Target, a winged helix-turn-helix domain-containing protein from Actinomycetes: MRTKAPALFPVFRSGAVARILALLCLHPTEQYSLADISRLTDVPSGTVHREVSRLVGADILDETYVGRTRLVRMNRDHPAADPLTRLVEVVLGPATIIGEEFSQISGAVKVLIFGSWAARHHGEAGHQPHDVDVLVVGDVRRTEMYKAADRSQDRLGIDVNPTMRSLAEWEDGSDRLVSEIKARPWLDVTPALEET

Starting antibody Fv: VH: QVQLQQSGPELVRPGVSVKISCKGSGYTFTDFNMHWVKQSHAKSLEWIGVFYPEEGETNYNQKFKGRATMTVDKSSSTAYMELARLTSEDSAIYYCARNSFFFIFIFSMAYWGQGTSVTVSS VL: DIVLTQSPASLAVSLGQRATISCRASESDSRLIKKKFNWFQQKPGQPPKLLISAASNRESGVPARFIGSGSGTDFSLNIHPVEEDDTAMYFCQQSFSDSKTFGGGTKLEIK

Structure prediction before any mutation:
Amino acid sequence: MRTKAPALFPVFRSGAVARILALLCLHPTEQYSLADISRLTDVPSGTVHREVSRLVGADILDETYVGRTRLVRMNRDHPAADPLTRLVEVVLGPATIIGEEFSQISGAVKVLIFGSWAARHHGEAGHQPHDVDVLVVGDVRRTEMYKAADRSQDRLGIDVNPTMRSLAEWEDGSDRLVSEIKARPWLDVTPALEET
Amino acid sequence: QVQLQQSGPELVRPGVSVKISCKGSGYTFTDFNMHWVKQSHAKSLEWIGVFYPEEGETNYNQKFKGRATMTVDKSSSTAYMELARLTSEDSAIYYCARNSFFFIFIFSMAYWGQGTSVTVSS
Amino acid sequence: DIVLTQSPASLAVSLGQRATISCRASESDSRLIKKKFNWFQQKPGQPPKLLISAASNRESGVPARFIGSGSGTDFSLNIHPVEEDDTAMYFCQQSFSDSKTFGGGTKLEIK
Repeated sequence: MRTKAPALFPVFRSGAVARILALLCLHPTEQYSLADISRLTDVPSGTVHREVSRLVGADILDETYVGRTRLVRMNRDHPAADPLTRLVEVVLGPATIIGEEFSQISGAVKVLIFGSWAARHHGEAGHQPHDVDVLVVGDVRRTEMYKAADRSQDRLGIDVNPTMRSLAEWEDGSDRLVSEIKARPWLDVTPALEET
Repeated sequence: QVQLQQSGPELVRPGVSVKISCKGSGYTFTDFNMHWVKQSHAKSLEWIGVFYPEEGETNYNQKFKGRATMTVDKSSSTAYMELARLTSEDSAIYYCARNSFFFIFIFSMAYWGQGTSVTVSS
Repeated sequence: DIVLTQSPASLAVSLGQRATISCRASESDSRLIKKKFNWFQQKPGQPPKLLISAASNRESGVPARFIGSGSGTDFSLNIHPVEEDDTAMYFCQQSFSDSKTFGGGTKLEIK
């Protein structure tokens, strides 16, 4: 029996491994240099080198070279690739998956996660969230919002509770829900990375 | 709930060292990286470095390499920064700061200690 | 090191008007610098407070009147409408390079 509070992501052997796998599993068609992995995951470069080499050695990651630059990506042919990606999606993926699914809605200008999920992932103590609360900001159709929530739930395996507000309601701050969201932890998950 | 509590003000003479503490509470200390930042009287902010508590590694701003030493005590959830060979130009407020939560593309210094004033006088 | 050139150094704005603070990064673009670009507010006697991460992502508790924008090497913080509580120093900051850097700061005052 242990007397200390567990680490935030106890199923991974380290936070560094969790962050590296989250990057690679959630972007399985992308390949990265070790320097970019270090920058994107906030993991020191020495640790990235060791952990990536271990994962390549286990055939979990593929490597290629462009000149002298080592590029790595998820080995999608590995038998553990799908189970590992599923685990990462459930534990670490809500921000990426919800951002992806909800930002495709015509008229959406901002997508954010709020409530207990956002609070936990800002470091607040408490029970594991049973669901993810999502606000989509924009002039969006209700049916498209619910479709995005359903696709997100299918991918995440947890409940996704969508709500919509206009940009004016979000900016004005007089709406009760918007006021409550802004007063507590929330995370803007609108995709910022450019696609290739 | 996340709190970073720093040690109190220091008044020291030139040429000596100072060691500042920063105790983290309300979170799992090793899950987050600890930065140190200097704020001079001109109000400018300078990044000193980062300590990676889980990995036990450091990265220093070149300006402070060789003079600053960052360490942690995991059992007390306390980070330390020692600055050696102080001059009057080291008189400043020194902050510890923890990165934001684990969002893989956004790791920003979201939580700050209250600051430790260091005065170097002759 | 990436040098952040912040302007203006001082800004006096009437209550209810717009304040605009600019920050330019010295390095040529990486598509990733925007993800590591931040804005901080510092009120007298307090530590810096993270306002904006990833160039445009408002942190929890930050009012909607704070709007960060930009891409490439050019970034800005807009405050509209300016309120009494906004009297502070403002800093841009980048964490893309191994050596993190801050802009020189902008003092915002209400006229």

The site includes helical target residues around R19, L23, R39 and T47, the loop from D42 to P44, and a stretch near the C-terminus around D188. HC and LC mark the antibody's heavy and light chains, each numbered sequentially, and residues without either label belong to the target. All structures and binding effects here are computed, and none is measured. Each step is compared with the reference, the best design so far, which at first is the starting Fv.

Step 1. What does HC F102Y/I104H, in CDR-H3, do to binding?

Prediction: Binding is about unchanged, and the reference stays. HC Y102 rests against F9 as the phenylalanine did, so an added hydroxyl seems tolerated. HC H104 gives up isoleucine's nonpolar contact with A22 and L23 and only grazes A95 and T96. Neighbouring HC F105 picks up A22, which may offset that loss.

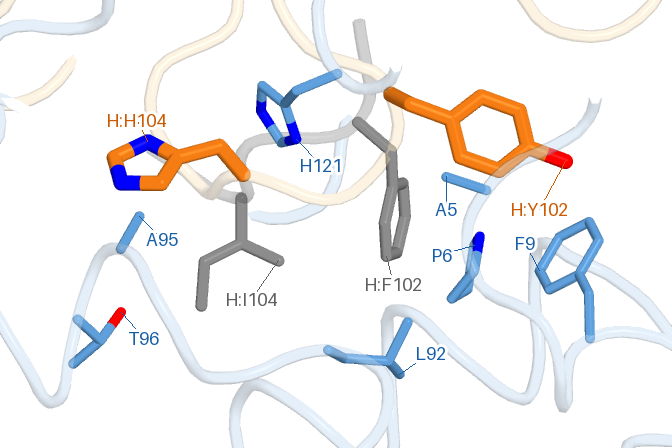
HC F102Y/I104H near F9, A95 and T96, with old side chains gray, new ones orange and target residues blue. Each close-up shows one of several predicted models, with close polar atoms joined by dashes; a bond that most other predictions lack is treated as absent in the text.

Step 2. How does the design respond to HC F101Q/F103Q, two CDR-H3 rings exchanged for amides?

Prediction: The variant is a comparable predicted binder and is set aside. HC residue 101 moves from H121 and H122 to A7, while HC residue 103 trades a marginal contact with A95 for one with D188. Neither ring appears essential in this setting.

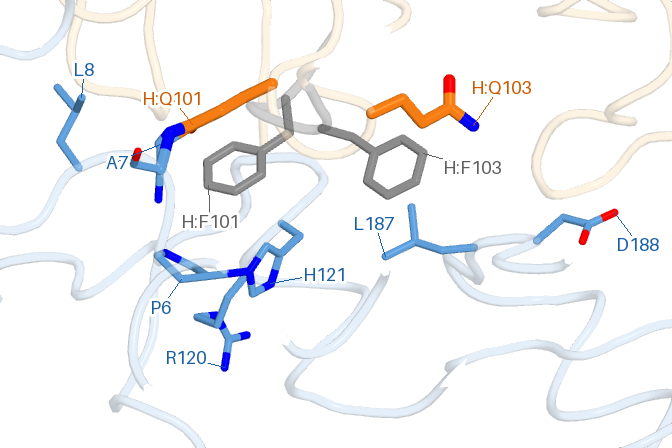
HC F101Q/F103Q with A7, H121 and D188.

Step 3. What follows from HC Y52G in CDR-H2 together with LC E59D in CDR-L2?

Prediction: Predicted binding is much weaker, so the reference holds. No reliable bound arrangement emerges. HC Y52 lies against P44 in the reference, a favorable pairing of aromatic ring and proline that glycine cannot supply. LC E59 hardly reaches W186, making the lost tyrosine the likelier cause, though the pair is not separated.

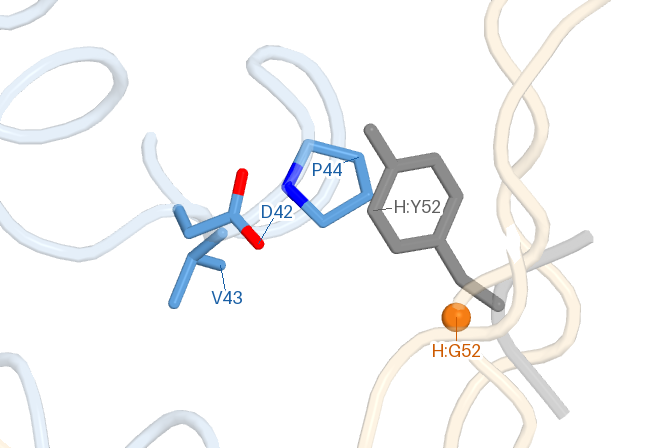
HC Y52G beside D42, V43 and P44.

Step 4. What is the effect of HC I104L in CDR-H3 with LC N57R in CDR-L2?

Prediction: This is a better predicted binder, and it becomes the reference. HC L104 sits against V189 instead of A22 and L23, and HC F105 extends to A22. Where asparagine only brushed D188, the longer LC R57 lies along it and hydrogen-bonds to its backbone. A nonpolar side chain beside valine and a positive one beside aspartate both suit this stretch, and either could account for the gain.

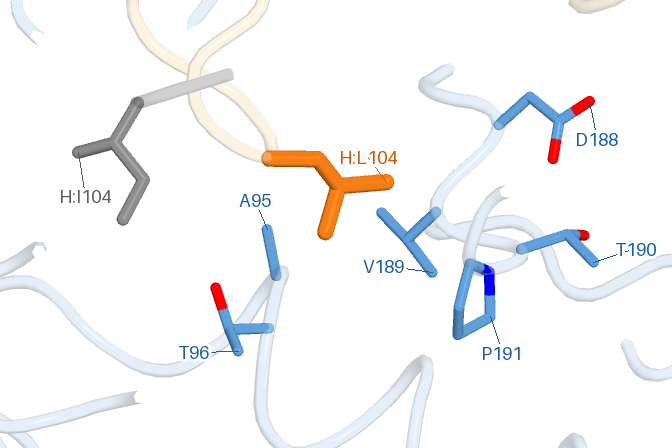
HC I104L near V189, with the old binder laid onto the new pose.

Step 5. How does HC F103Y in CDR-H3 fare alongside LC K36H/F96Y in CDR-L1 and CDR-L3?

Prediction: Predicted binding is stronger, and all three substitutions carry forward. HC residue 103, which by now touches H121 and L187, settles as tyrosine against the nonpolar A95, L187 and V189. LC H36 stays against R39 but loses lysine's hydrogen bond to its backbone, while LC Y96 preserves the old contacts with R39. The salt bridge from HC E55 to R19 disappears. A better seat for HC Y103 may explain the gain, but the substitution is not tested alone.

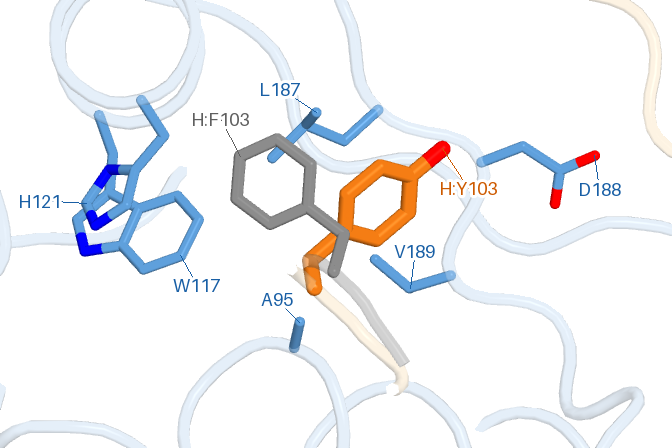
HC F103Y among A95, H121, L187 and V189.

Step 6. What comes of HC T28S/D31A in CDR-H1 plus LC Y96W?

Prediction: There is no clear change in predicted binding, and the reference is retained. The old HC residues have no stable contact, and their smaller replacements merely skim A5, P6 and L8. LC W96 keeps both the packing against R39 and the hydrogen bond made through its own backbone, so a larger ring apparently fits.

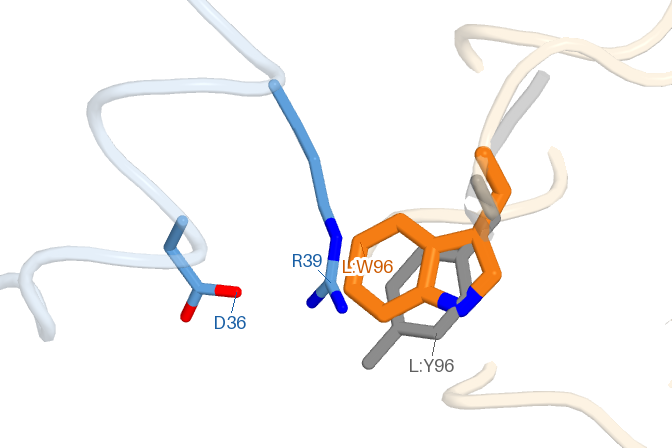
LC Y96W next to D36 and R39.

Step 7. How does LC K34N/D98K, in CDR-L1 and CDR-L3, compare?

Prediction: The result is a better predicted binder, which takes over as the reference. Neither position holds a lasting contact with the target before or after, so the contacts do not explain the gain. An indirect effect on charge distribution or loop shape is possible.

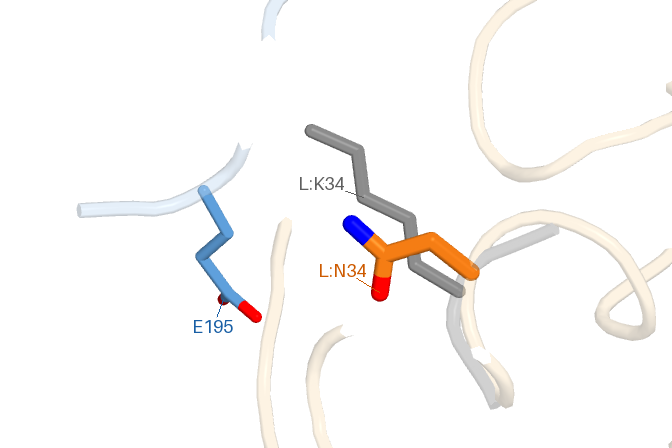
LC K34N with E195.

Step 8. What happens with HC F101T/F102Q?

Prediction: Predicted binding is weaker, and the pair is dropped. HC F101 lies against L8 and H121; threonine leaves L8 but adds hydrogen bonds to H121. HC Q102 abandons F9 and R19 for L187, and HC Y103 slips off A95 and L187. Since a glutamine at HC position 101 is tolerated in step 2, the ring at 102 may be the costlier loss.

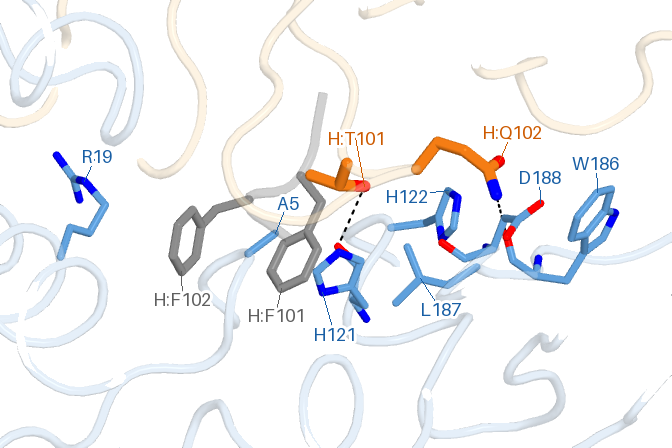
HC F101T/F102Q near R19, H121 and L187.

Step 9. Where does HC F101Y/F105I with LC R57Y leave the design?

Prediction: It is a much poorer predicted binder, and the reference is unchanged. HC F105 spans A22, L23, L26, H27 and L40, a largely nonpolar patch where isoleucine makes no consistent contact. LC Y57 still meets D188 but lacks the salt bridge arginine makes there and its hydrogen bond to the T190 backbone. The pose shifts, HC Y101 moves to R19 and D42, and HC E54 loses its hydrogen bonds to the backbone of G15 and A16. Losing the broad contact of HC F105 is a plausible contributor among several.

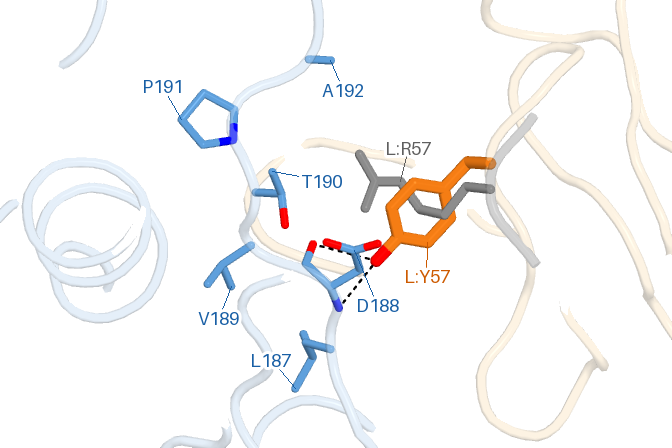
LC R57Y beside D188 and T190.

Step 10. What does the CDR-H3 pair HC F102V/Y111F bring?

Prediction: The pair gives weaker predicted binding and is not kept. The short HC V102 loses F9 and R19 and scarcely reaches L187, while HC Y103 again leaves A95. HC F111 gives up only a faint contact with H122. With steps 1 and 8, this suggests that HC position 102 needs an aromatic ring, which can pack against both phenylalanine and arginine.

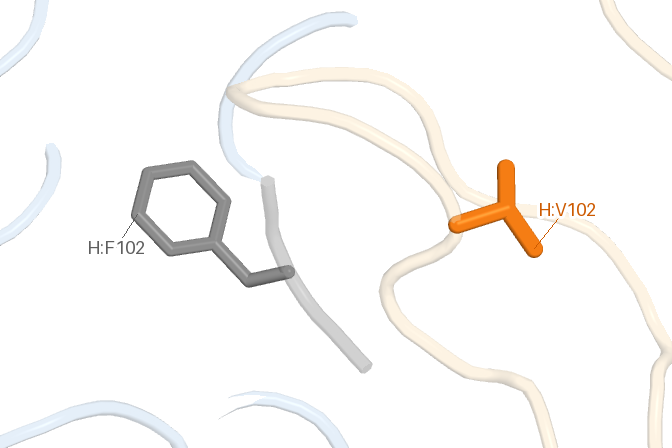
HC F102V, with the old binder laid onto the new pose and no target residue close enough to draw.

Step 11. How do HC N33T/L104Y, in CDR-H1 and CDR-H3, and LC S30D, in CDR-L1, play out?

Prediction: The variant is a poorer predicted binder, so the reference stands. HC N33 hydrogen-bonds to both the side chain and backbone of D42, whereas threonine keeps only the side-chain bond. HC Y104 extends beyond V189 to T96, T190 and P191 and bonds to the V189 backbone. LC residue 30 has no stable contact in either form. The lost D42 bond may outweigh the added packing, though the cause is not isolated.

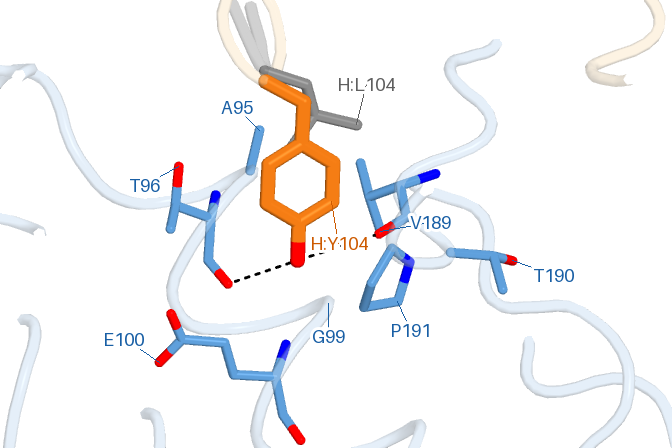
HC L104Y with T96, V189, T190 and P191.

Step 12. What results from HC E55F in CDR-H2 with LC R58W/Y96M in CDR-L2 and CDR-L3?

Prediction: Predicted binding weakens, and none of these is adopted. HC F55 adds A16 and V43 to glutamate's contacts with P44 and T47. LC W58 removes a positive charge near K110 and packs against K110, W170 and W186. However, HC E54 loses its bond to the A16 backbone, LC R57 loses its D188 salt bridge, and LC M96 keeps its backbone bond to R39 without packing against it. The new bulk may disturb neighbouring polar contacts, or the missing ring at LC position 96 may matter.

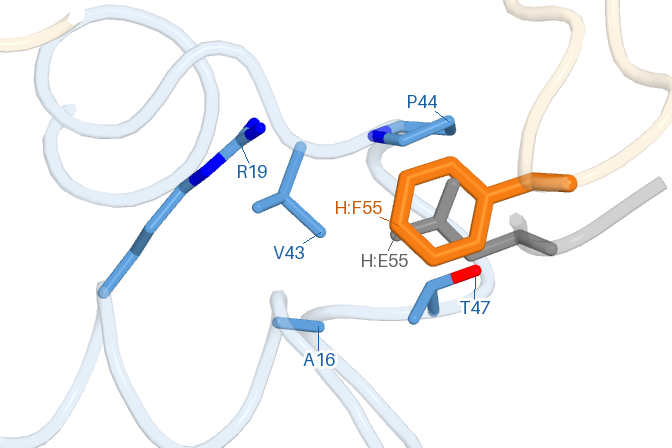
HC E55F against A16, V43, P44 and T47.

Step 13. What about HC F32V/E55D, in CDR-H1 and CDR-H2?

Prediction: This makes a poorer predicted binder, leaving the reference in place. The shorter HC D55 hydrogen-bonds to T47 but no longer packs against it or P44, and HC E57 loses its own T47 bond. The two acids may compete for one partner. HC residue 32 has no regular target contact either way, although shrinking it could alter support for the loop.

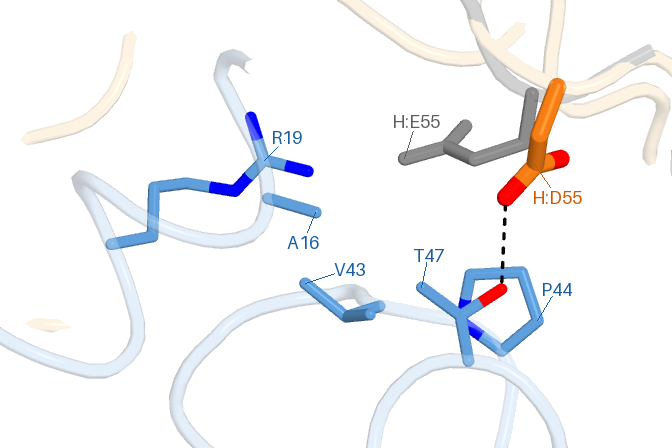
HC E55D near P44 and T47.

Step 14. How does the interface take HC Y52K/Y103K/F107H?

Prediction: Predicted binding is far weaker, and the variant is discarded. The complex cannot be placed with confidence, so only the old contacts are informative. HC Y52 covers P44, HC Y103 covers A95, L187 and V189, and HC F107 in CDR-H3 lies across R19, L40, T41 and D42. Charged lysines probably suit the first two nonpolar sites badly, and histidine is smaller and more polar than phenylalanine. Their separate effects are unknown.

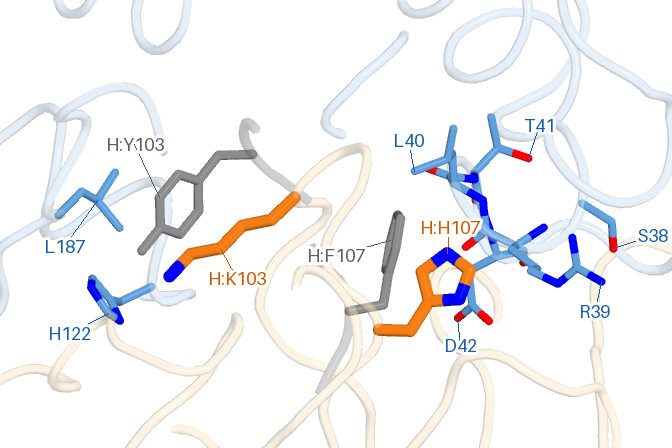
HC F107H/Y103K near L40, T41, D42 and L187, with the variant laid onto the earlier design's pose.

Step 15. What is the outcome of HC E57P/F105H, in CDR-H2 and CDR-H3?

Prediction: The variant is a far poorer predicted binder, and the reference remains. No dependable pose is found. HC E57 packs against P44, hydrogen-bonds to T47 and forms a salt bridge with R50; proline can make neither polar contact and restricts the backbone. HC H105 brings a polar ring to the position facing L23, L26 and L40. Either substitution could be responsible.

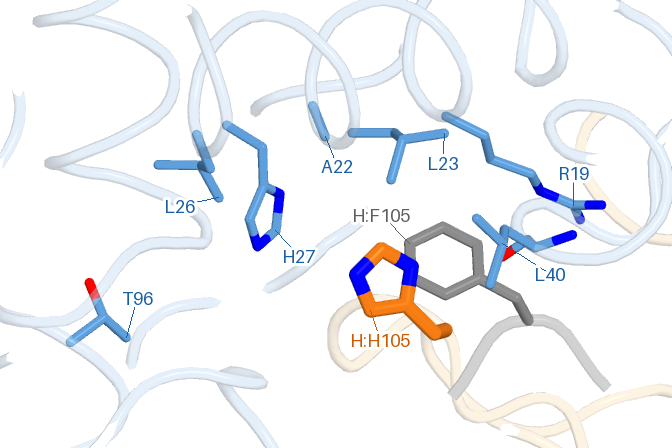
HC F105H with A22, L23, L26, H27 and L40.

The best design overall comes from step 7 and is a much better predicted binder than the start, with a confidently modelled interface. It carries HC F103Y/I104L and LC K34N/K36H/N57R/F96Y/D98K.

Final design: VH: QVQLQQSGPELVRPGVSVKISCKGSGYTFTDFNMHWVKQSHAKSLEWIGVFYPEEGETNYNQKFKGRATMTVDKSSSTAYMELARLTSEDSAIYYCARNSFFYLFIFSMAYWGQGTSVTVSS VL: DIVLTQSPASLAVSLGQRATISCRASESDSRLINKHFNWFQQKPGQPPKLLISAASRRESGVPARFIGSGSGTDFSLNIHPVEEDDTAMYFCQQSYSKSKTFGGGTKLEIK

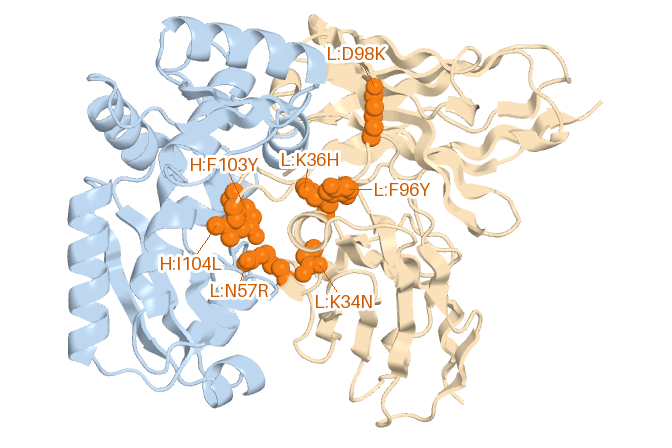
The final complex, with the target pale blue, the binder pale orange and side chains that differ from the start as orange spheres.

Because substitutions come in groups, the preferences at single positions are inferences. The predictions favor a hydrophobic, largely aromatic CDR-H3: HC F105 on the patch around L23 and L40, HC F107 between R19 and D42, a ring at HC position 102 by F9, and HC Y103 and L104 near V189. They also favor HC Y52 on P44 and a ring at LC position 96 against R39.

Around this packing, the favored polar side chains are HC N33 at D42, HC E54 at the backbone of G15 and A16, HC E55 and E57 near T47 with the latter reaching R50, and LC R57 at D188. The predictions argue against replacing the rings at HC positions 52, 102 and 105 with smaller or more polar groups, putting lysine on the nonpolar patches, or adding bulk at the expense of existing hydrogen bonds and salt bridges.